Side-chain preferences of a nanobody designed against a DjlA domain protein

The starting design is a 123-residue nanobody that sits against a helical face of its target, a co-chaperone DjlA N-terminal domain-containing protein from Campylobacterota. All structures and binding effects described here are computed, and none is measured. Numbering is sequential along each chain and follows no antibody scheme.

Target sequence: MEKKIKESVGTLLAHIIKVDHRDIEKEAPLFCKIMGQDFDCSPEEAKAFLYKIKDEEYDLDRHIEIINQALCDDKLSKFHLLEQLNHIIYSDDISEEDYKIFEDIKNKLFECDK

Starting design: QVQLQESGGGLVQPGGSLRLSCAASGFTFSDYAMSWVRQAPGEGREWVSDITSIGNATFYADSVKGRFTIARDNVKNTLYLLMDSLKSDDTAVYYCARVPLGIFQFRRRYDHWGQGTQVTVSS

A model of the two together, with the target as the first chain:
Amino acid sequence: MEKKIKESVGTLLAHIIKVDHRDIEKEAPLFCKIMGQDFDCSPEEAKAFLYKIKDEEYDLDRHIEIINQALCDDKLSKFHLLEQLNHIIYSDDISEEDYKIFEDIKNKLFECDK
Amino acid sequence: QVQLQESGGGLVQPGGSLRLSCAASGFTFSDYAMSWVRQAPGEGREWVSDITSIGNATFYADSVKGRFTIARDNVKNTLYLLMDSLKSDDTAVYYCARVPLGIFQFRRRYDHWGQGTQVTVSS
């Protein structure tokens, strides 16, 4: 179950790195640390994933839906995911778009009805 | 050593207001999300409110939405709970609690608690 959502969580957290065109080499250690708290993640795997996301088109809403299906009644896990997203956002210069992305992700994560 | 110390409780009339504070020390306060949890006489602990480490998202139990406001001051290392329109059902010991790091690790709930401050709403 957690392995199935690993890609979606990784994509969600990496989204800021992609859209801000952040330095992948600079961000990879923090990204790996965060992913390693709950998943297996080597530094090589983290860097490869971030470079893949840089060049790939993906449907963020689909990934959020996968996370919601896994965590629907688990508001505390959703809260902690937002907290980890904050750690990435505030690790480097913040753009105005980052505030909008955070709010959009927050609103979508907490749309799941009981 | 992690320390959380609540203050600001007391006796208040229905419809009144109180501001609770929680002074944090022994850890980097700005790295941690924080929560308020309350326990009424003879009841289990009830989650009240959450705030992210930098304060950019807040969450409330349905029973307190629109009446309570969680806030934090990361310069003063202090967590707040502003309580308005207090009701007798709000009578409880209020605890601040530190949220552990990690996405799924909060299944251990909270890793540190304050000693609590009593709020009594007397009609």

Binder residues Ala33 (CDR1), Asp50, Thr52 and Phe59 (CDR2), and Val99 (CDR3) gather around target Phe79. Nearby in CDR2, Ser53 hydrogen-bonds to target Glu83, Ile54 rests on target Asn86 and Tyr90, and Asn56 hydrogen-bonds to that same asparagine. The CDR3 stretch from Gly102 to Phe104 reaches a second patch around target Gln37 and Asp38. Each trial is made from, and compared with, the best design so far, initially this one.

The T52V variant is predicted to bind the target worse and is dropped. Binder Thr52 lies against target Phe79, and the variant has no reliable pose. Valine has nearly the same shape as threonine, which suggests that the hydroxyl matters, perhaps in organizing CDR2.

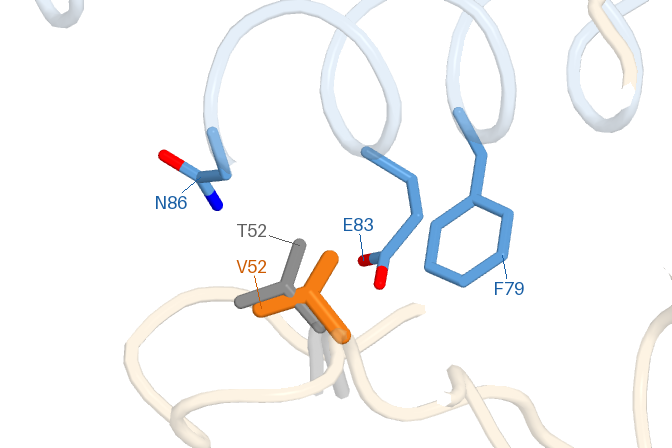
T52V beside target Phe79, Glu83 and Asn86, with the old side chain gray, the new one orange and target residues blue. These views use one predicted model apiece and draw its polar contacts as dashes; the discussion ignores those that don't recur across predictions.

F59R is a probable impairment to modelled binding. Binder Phe59 covers a hydrophobic patch of target Phe79, Leu82 and Phe110. The variant cannot be placed with confidence, but a charged side chain would plausibly be costly to bury there.

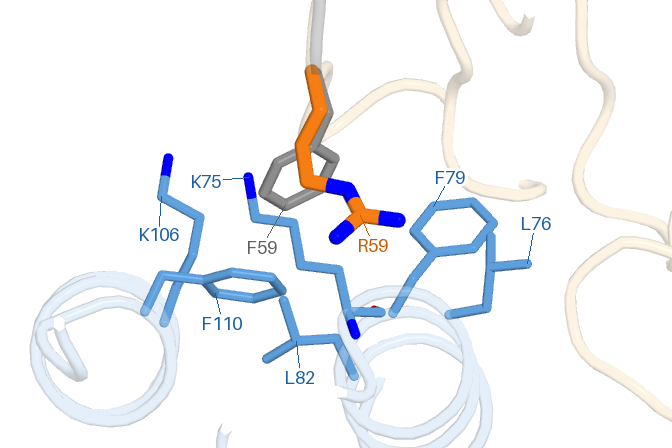
F59R laid onto the earlier design's pose, near target Phe79, Leu82 and Phe110.

For the A33P variant, the predicted strength of binding shrinks. Binder Ala33 fits against target Phe79 and Glu83. Proline leaves the pose uncertain, possibly because its ring crowds this spot or constrains the CDR1 backbone.

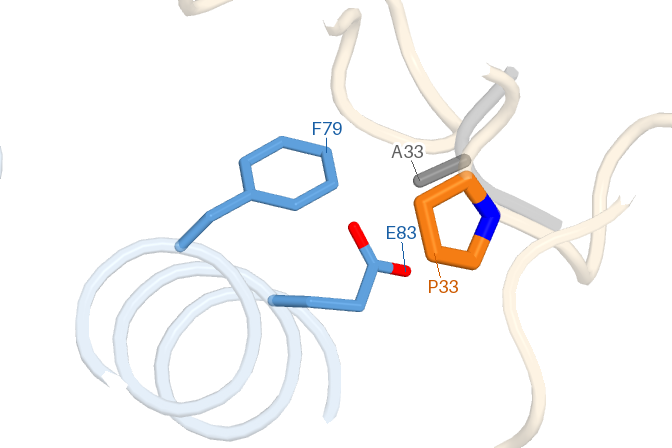
A33P beside target Phe79 and Glu83.

Against the target, Y32R/F59Y/R107L makes for a worse binder in the prediction. Binder Tyr32 in CDR1 only grazes target Glu83, and Arg107 in CDR3 has no lasting contact. Adding a hydroxyl to binder Phe59 may disfavor its hydrophobic patch, but no dependable pose emerges and the three effects cannot be separated.

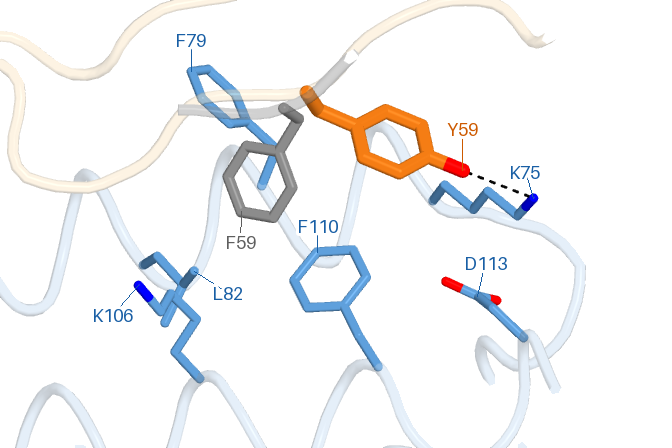
F59Y among target Lys75, Phe79, Leu82 and Phe110.

With N56D installed, the nanobody is expected to prove an inferior binder. Its Asn56 hydrogen-bonds to target Asn86 and leans on target Phe102. The new contacts are uncertain, but aspartate gives up a hydrogen-bond donor and would bring a negative charge beside an aromatic ring, either of which could explain the loss.

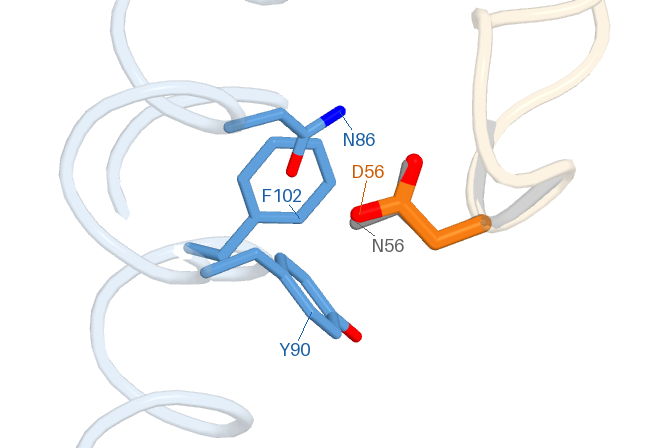
N56D laid onto the earlier design's pose, near target Asn86, Tyr90 and Phe102.

T52F/I54M/F59H is predicted to render the nanobody less potent at binding. Binder position 52 gains bulk beside target Phe79, position 54 loses its branching beside target Tyr90, and position 59 becomes more polar beside target Phe110. The pose is unresolved, and any of these changes could be responsible.

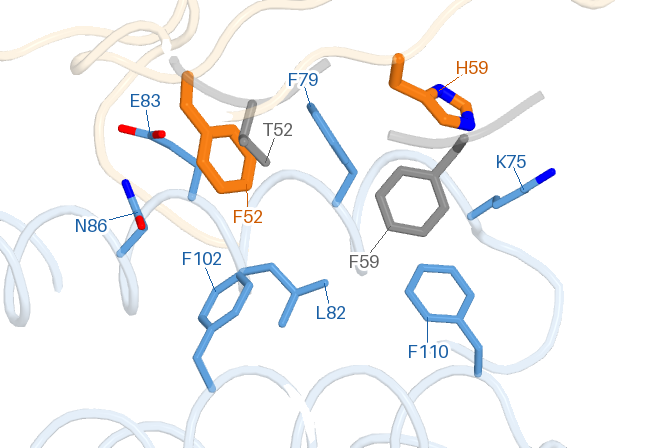
T52F and F59H near target Phe79, Leu82, Glu83 and Phe110.

The F104L variant shows no predicted gain or loss and is not carried forward. Binder Phe104 contacts target Glu2, Ile5, Asp38, Phe39 and Leu71. Leucine keeps the last three and the backbone hydrogen bond to Asp38, although binder Ile103 stops packing against that aspartate. The ring and its reach toward the target's N-terminus thus appear dispensable.

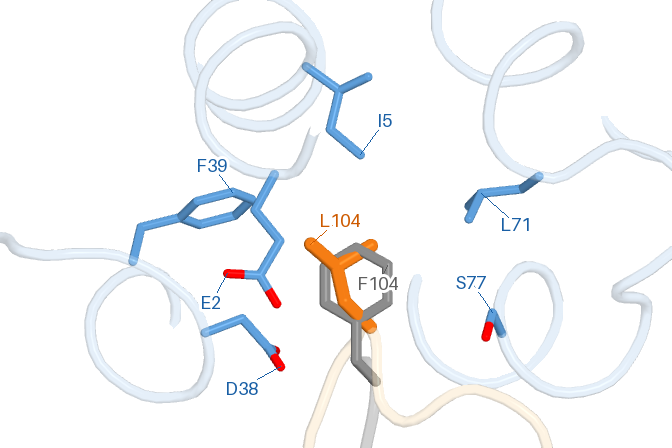
F104L among target Glu2, Ile5, Asp38, Phe39 and Leu71.

I103L/F104K/F106W is a probable wash for modelled binding and is also set aside. Binder Leu103 keeps its backbone hydrogen bond to target Asp38 but trades target Leu81 and Gln84 for His80. Binder Lys104 leaves the phenylalanine's site to lie on target Gln37, which loses its hydrogen bond to binder Gly102. Binder Trp106 merely brushes target Leu76, whereas Phe106 rests on target Asp74. CDR3 seems able to rearrange at little net cost.

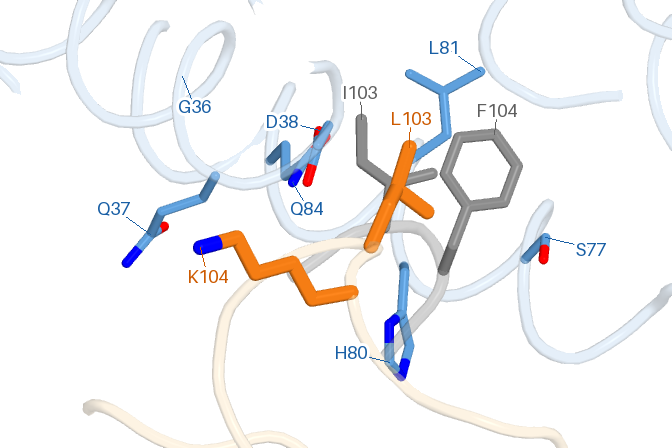
I103L and F104K near target Gln37, Asp38, His80 and Gln84.

For the I51F variant, the computed strength of binding falls. Binder Ile51 in CDR2 hardly reaches target Phe79, and the variant's placement is uncertain, so contacts do not explain the result. The larger ring may disturb the nanobody's own packing beneath the loop.

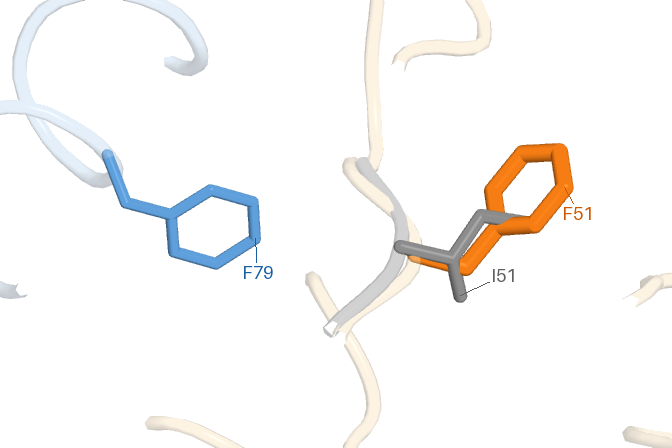
I51F laid onto the earlier design's pose, near target Phe79.

I54S/I103L/Q105F makes for a far worse predicted binder. Serine removes the hydrocarbon that binder Ile54 lays on target Asn86 and Tyr90. In CDR3, the mutations alter Ile103, which lies against target Asp38, and Gln105, which only skims it. No credible pose results, and this trial alone cannot apportion the loss.

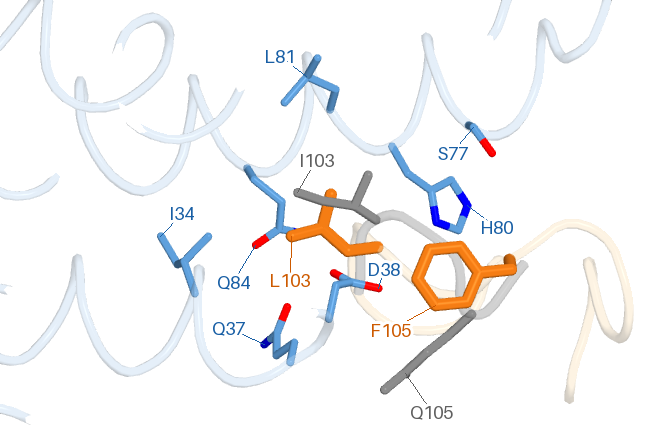
I103L and Q105F laid onto the earlier design's pose, near target Gln37, Asp38 and His80.

With F104K installed alone, the nanobody is expected to prove a superior binder, and it becomes the best design so far. Binder Lys104 exchanges the phenylalanine's contacts for a salt bridge with target Asp40 and a hydrogen bond between its backbone and that of target Gln37. Binder Leu101 gains packing on target Ile34 and Gln84, with a backbone hydrogen bond to the latter. Meanwhile binder Gly102 loses its bond to target His80, and binder Ile103 leaves target Leu81 and Gln84. A positive charge plausibly suits this acidic edge. The earlier I103L/F106W pair apparently cancels the benefit.

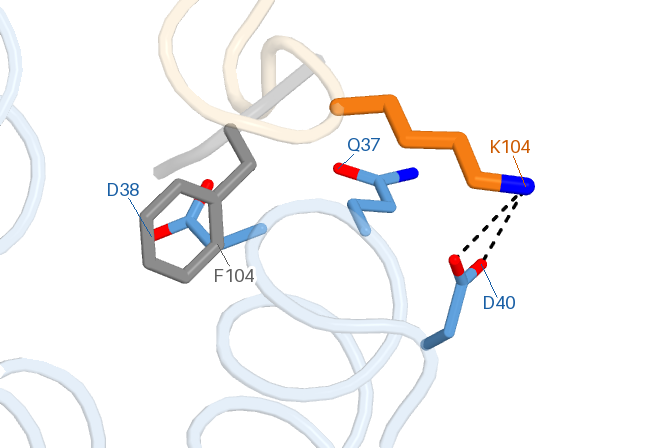
F104K near target Gln37, Asp38 and Asp40, with the old binder laid onto the new pose.

F59L/L101D/F106H is predicted to render the nanobody far more potent at binding, and all three mutations join F104K in the best design so far. The pose shifts, and binder Leu59 keeps target Phe79 and Phe110 while exchanging Leu82 for Lys75. In CDR3, Asp101 gives up the leucine's hold on target Ile34 and Gln84 and only grazes target Lys33 and His87. Binder His106 brushes target Leu76, where Phe106 had come to rest on target Phe39, Leu71 and Ser77.

Elsewhere, binder Asn56 gains a backbone hydrogen bond to target Lys106, and binder Gln105 settles on target His80. Binder Ala33 leaves target Glu83, and binder Gly102 and Lys104 lose their bonds to target Gln37. Making CDR3 less hydrophobic may let CDR2 seat better, although this trial credits no single mutation.

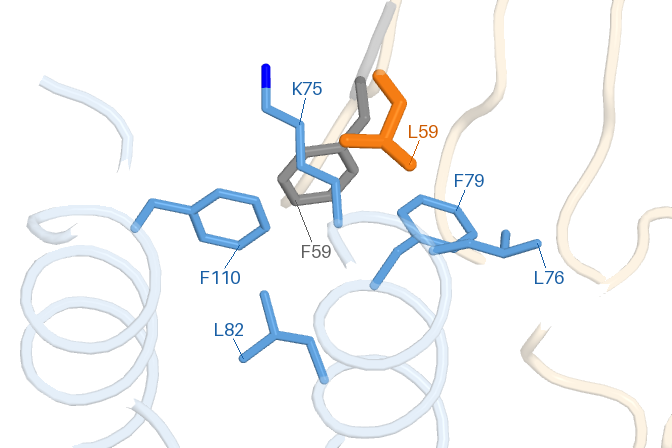
F59L among target Lys75, Phe79, Leu82 and Phe110.

The L59F variant is predicted to bind worse and is dropped. The restored ring touches target Lys78 and Leu82 as well as Phe79 and Phe110. Target Lys75 loses the leucine but gains a backbone hydrogen bond from binder Tyr60 and a salt bridge with binder Asp62, while binder Val99 meets target Phe79. These added contacts do not explain the decline. The reversal does isolate a preference for leucine in this background, perhaps a matter of shape.

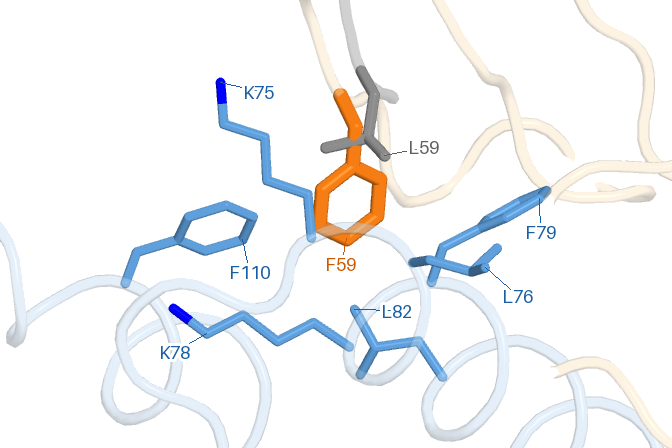
L59F among target Lys75, Lys78, Phe79, Leu82 and Phe110.

S53R/D101N/H106D is a probable severe impairment to modelled binding. Binder Ser53 hydrogen-bonds to target Glu83 through both backbone and side chain, whereas binder Asp101 and His106 scarcely meet the target. Arginine may be too long for the serine's place despite its complementary charge, but the pose is uncertain and the other mutations may contribute.

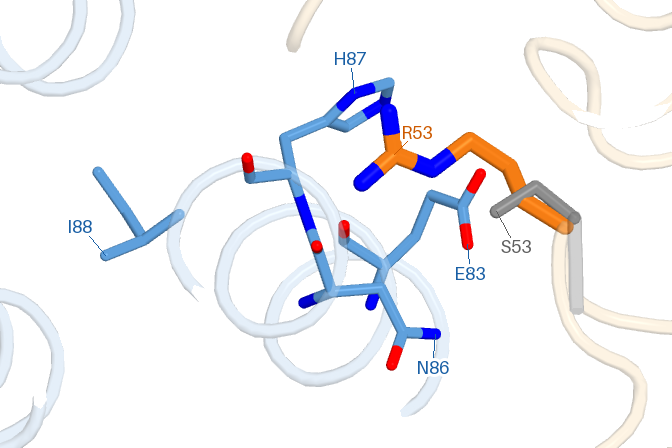
S53R laid onto the earlier design's pose, near target Glu83, Asn86 and His87.

For the I54F/L59H/G102L variant, the predicted strength of binding shrinks sharply. Binder position 54 grows bulkier beside target Tyr90, position 59 turns polar beside target Phe79, and position 102, near target Gln37, loses the flexibility of glycine. Each is a plausible cost, and there is no trustworthy pose to distinguish them.

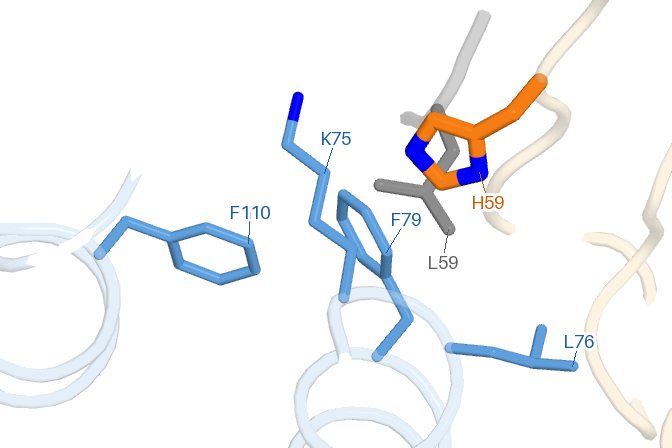
L59H near target Lys75, Leu76, Phe79 and Phe110.

Against the target, I54K makes for a far worse binder in the prediction. Binder Ile54 offers target Asn86 and Tyr90 a compact nonpolar surface. A flexible, charged lysine probably cannot substitute for it, and the variant finds no convincing placement.

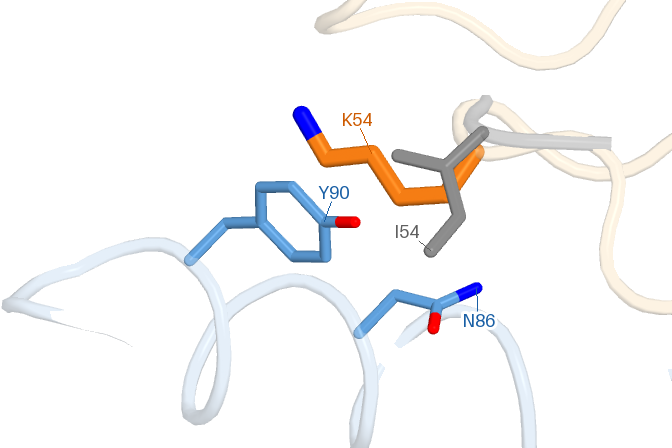
I54K laid onto the earlier design's pose, near target Asn86 and Tyr90.

With I54S installed, the nanobody is expected to prove a greatly inferior binder. Its pose is again uncertain, but serine is probably too small and polar to cover target Asn86 and Tyr90. Since long and short polar residues both fare badly, hydrophobic packing is the likely requirement here.

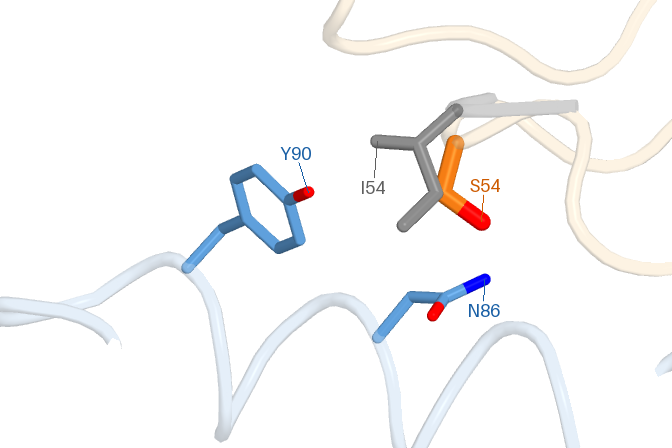
I54S laid onto the earlier design's pose, near target Asn86 and Tyr90.

L59D is predicted to render the nanobody far less potent at binding. Binder Leu59 lies against target Lys75, Phe79 and Phe110, and the variant's contacts cannot be assigned. Aspartate might in principle pair with the lysine, but the losses with both arginine and aspartate suggest that this patch disfavors either charge.

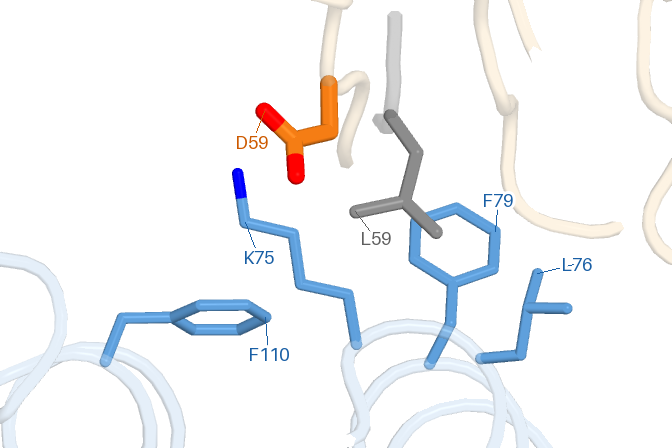
L59D near target Lys75, Leu76, Phe79 and Phe110.

The R108K variant is predicted to bind far worse and is dropped. At this CDR3 position, lysine rests on target Leu76 just as arginine does, but binder Gln105 loses its contact with target His80. That difference hardly explains so large an effect. With charge conserved, the broad guanidinium group may be needed to hold the loop in shape.

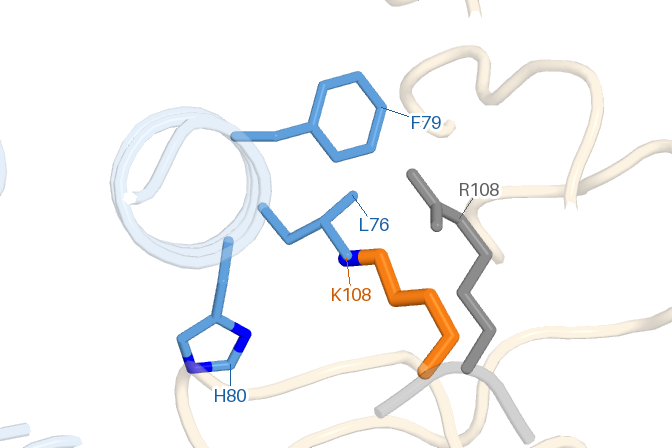
R108K near target Leu76, Phe79 and His80.

The best design overall carries F59L/L101D/F104K/F106H. It is predicted to bind far better than the starting design, and its interface is modelled with confidence.

Final design: QVQLQESGGGLVQPGGSLRLSCAASGFTFSDYAMSWVRQAPGEGREWVSDITSIGNATLYADSVKGRFTIARDNVKNTLYLLMDSLKSDDTAVYYCARVPDGIKQHRRRYDHWGQGTQVTVSS

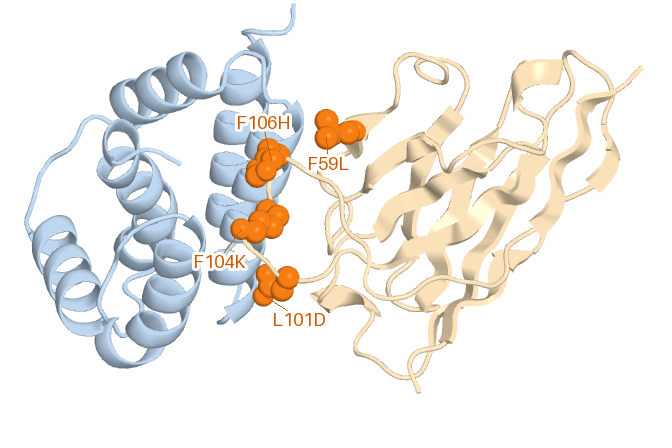
The whole final complex, with the target pale blue, the binder pale orange and side chains that differ from the start as orange spheres.

The predictions favor a binder that surrounds target Phe79 and follows its helix through Glu83 and Asn86 to Tyr90, chiefly with CDR2. On the binder, this calls for a small Ala33 and a hydroxyl-bearing Thr52 alongside Asp50, Ser53 to hydrogen-bond with target Glu83, a hydrophobic Ile54, and a neutral amide at Asn56. Binder position 59 is best nonpolar, with leucine preferred to phenylalanine in the final background.

In CDR3, Ile103 lies on target Gln37 and Asp38, Gln105 on target His80 and Arg108 on target Leu76. The favored loop has polar or charged residues at 101, 104 and 106, although none of them is a main contact in the final pose. The predictions argue against charge at binder positions 56 and 59, polar residues at 54, proline at 33, phenylalanine at 51, and even the conservative-looking T52V and R108K.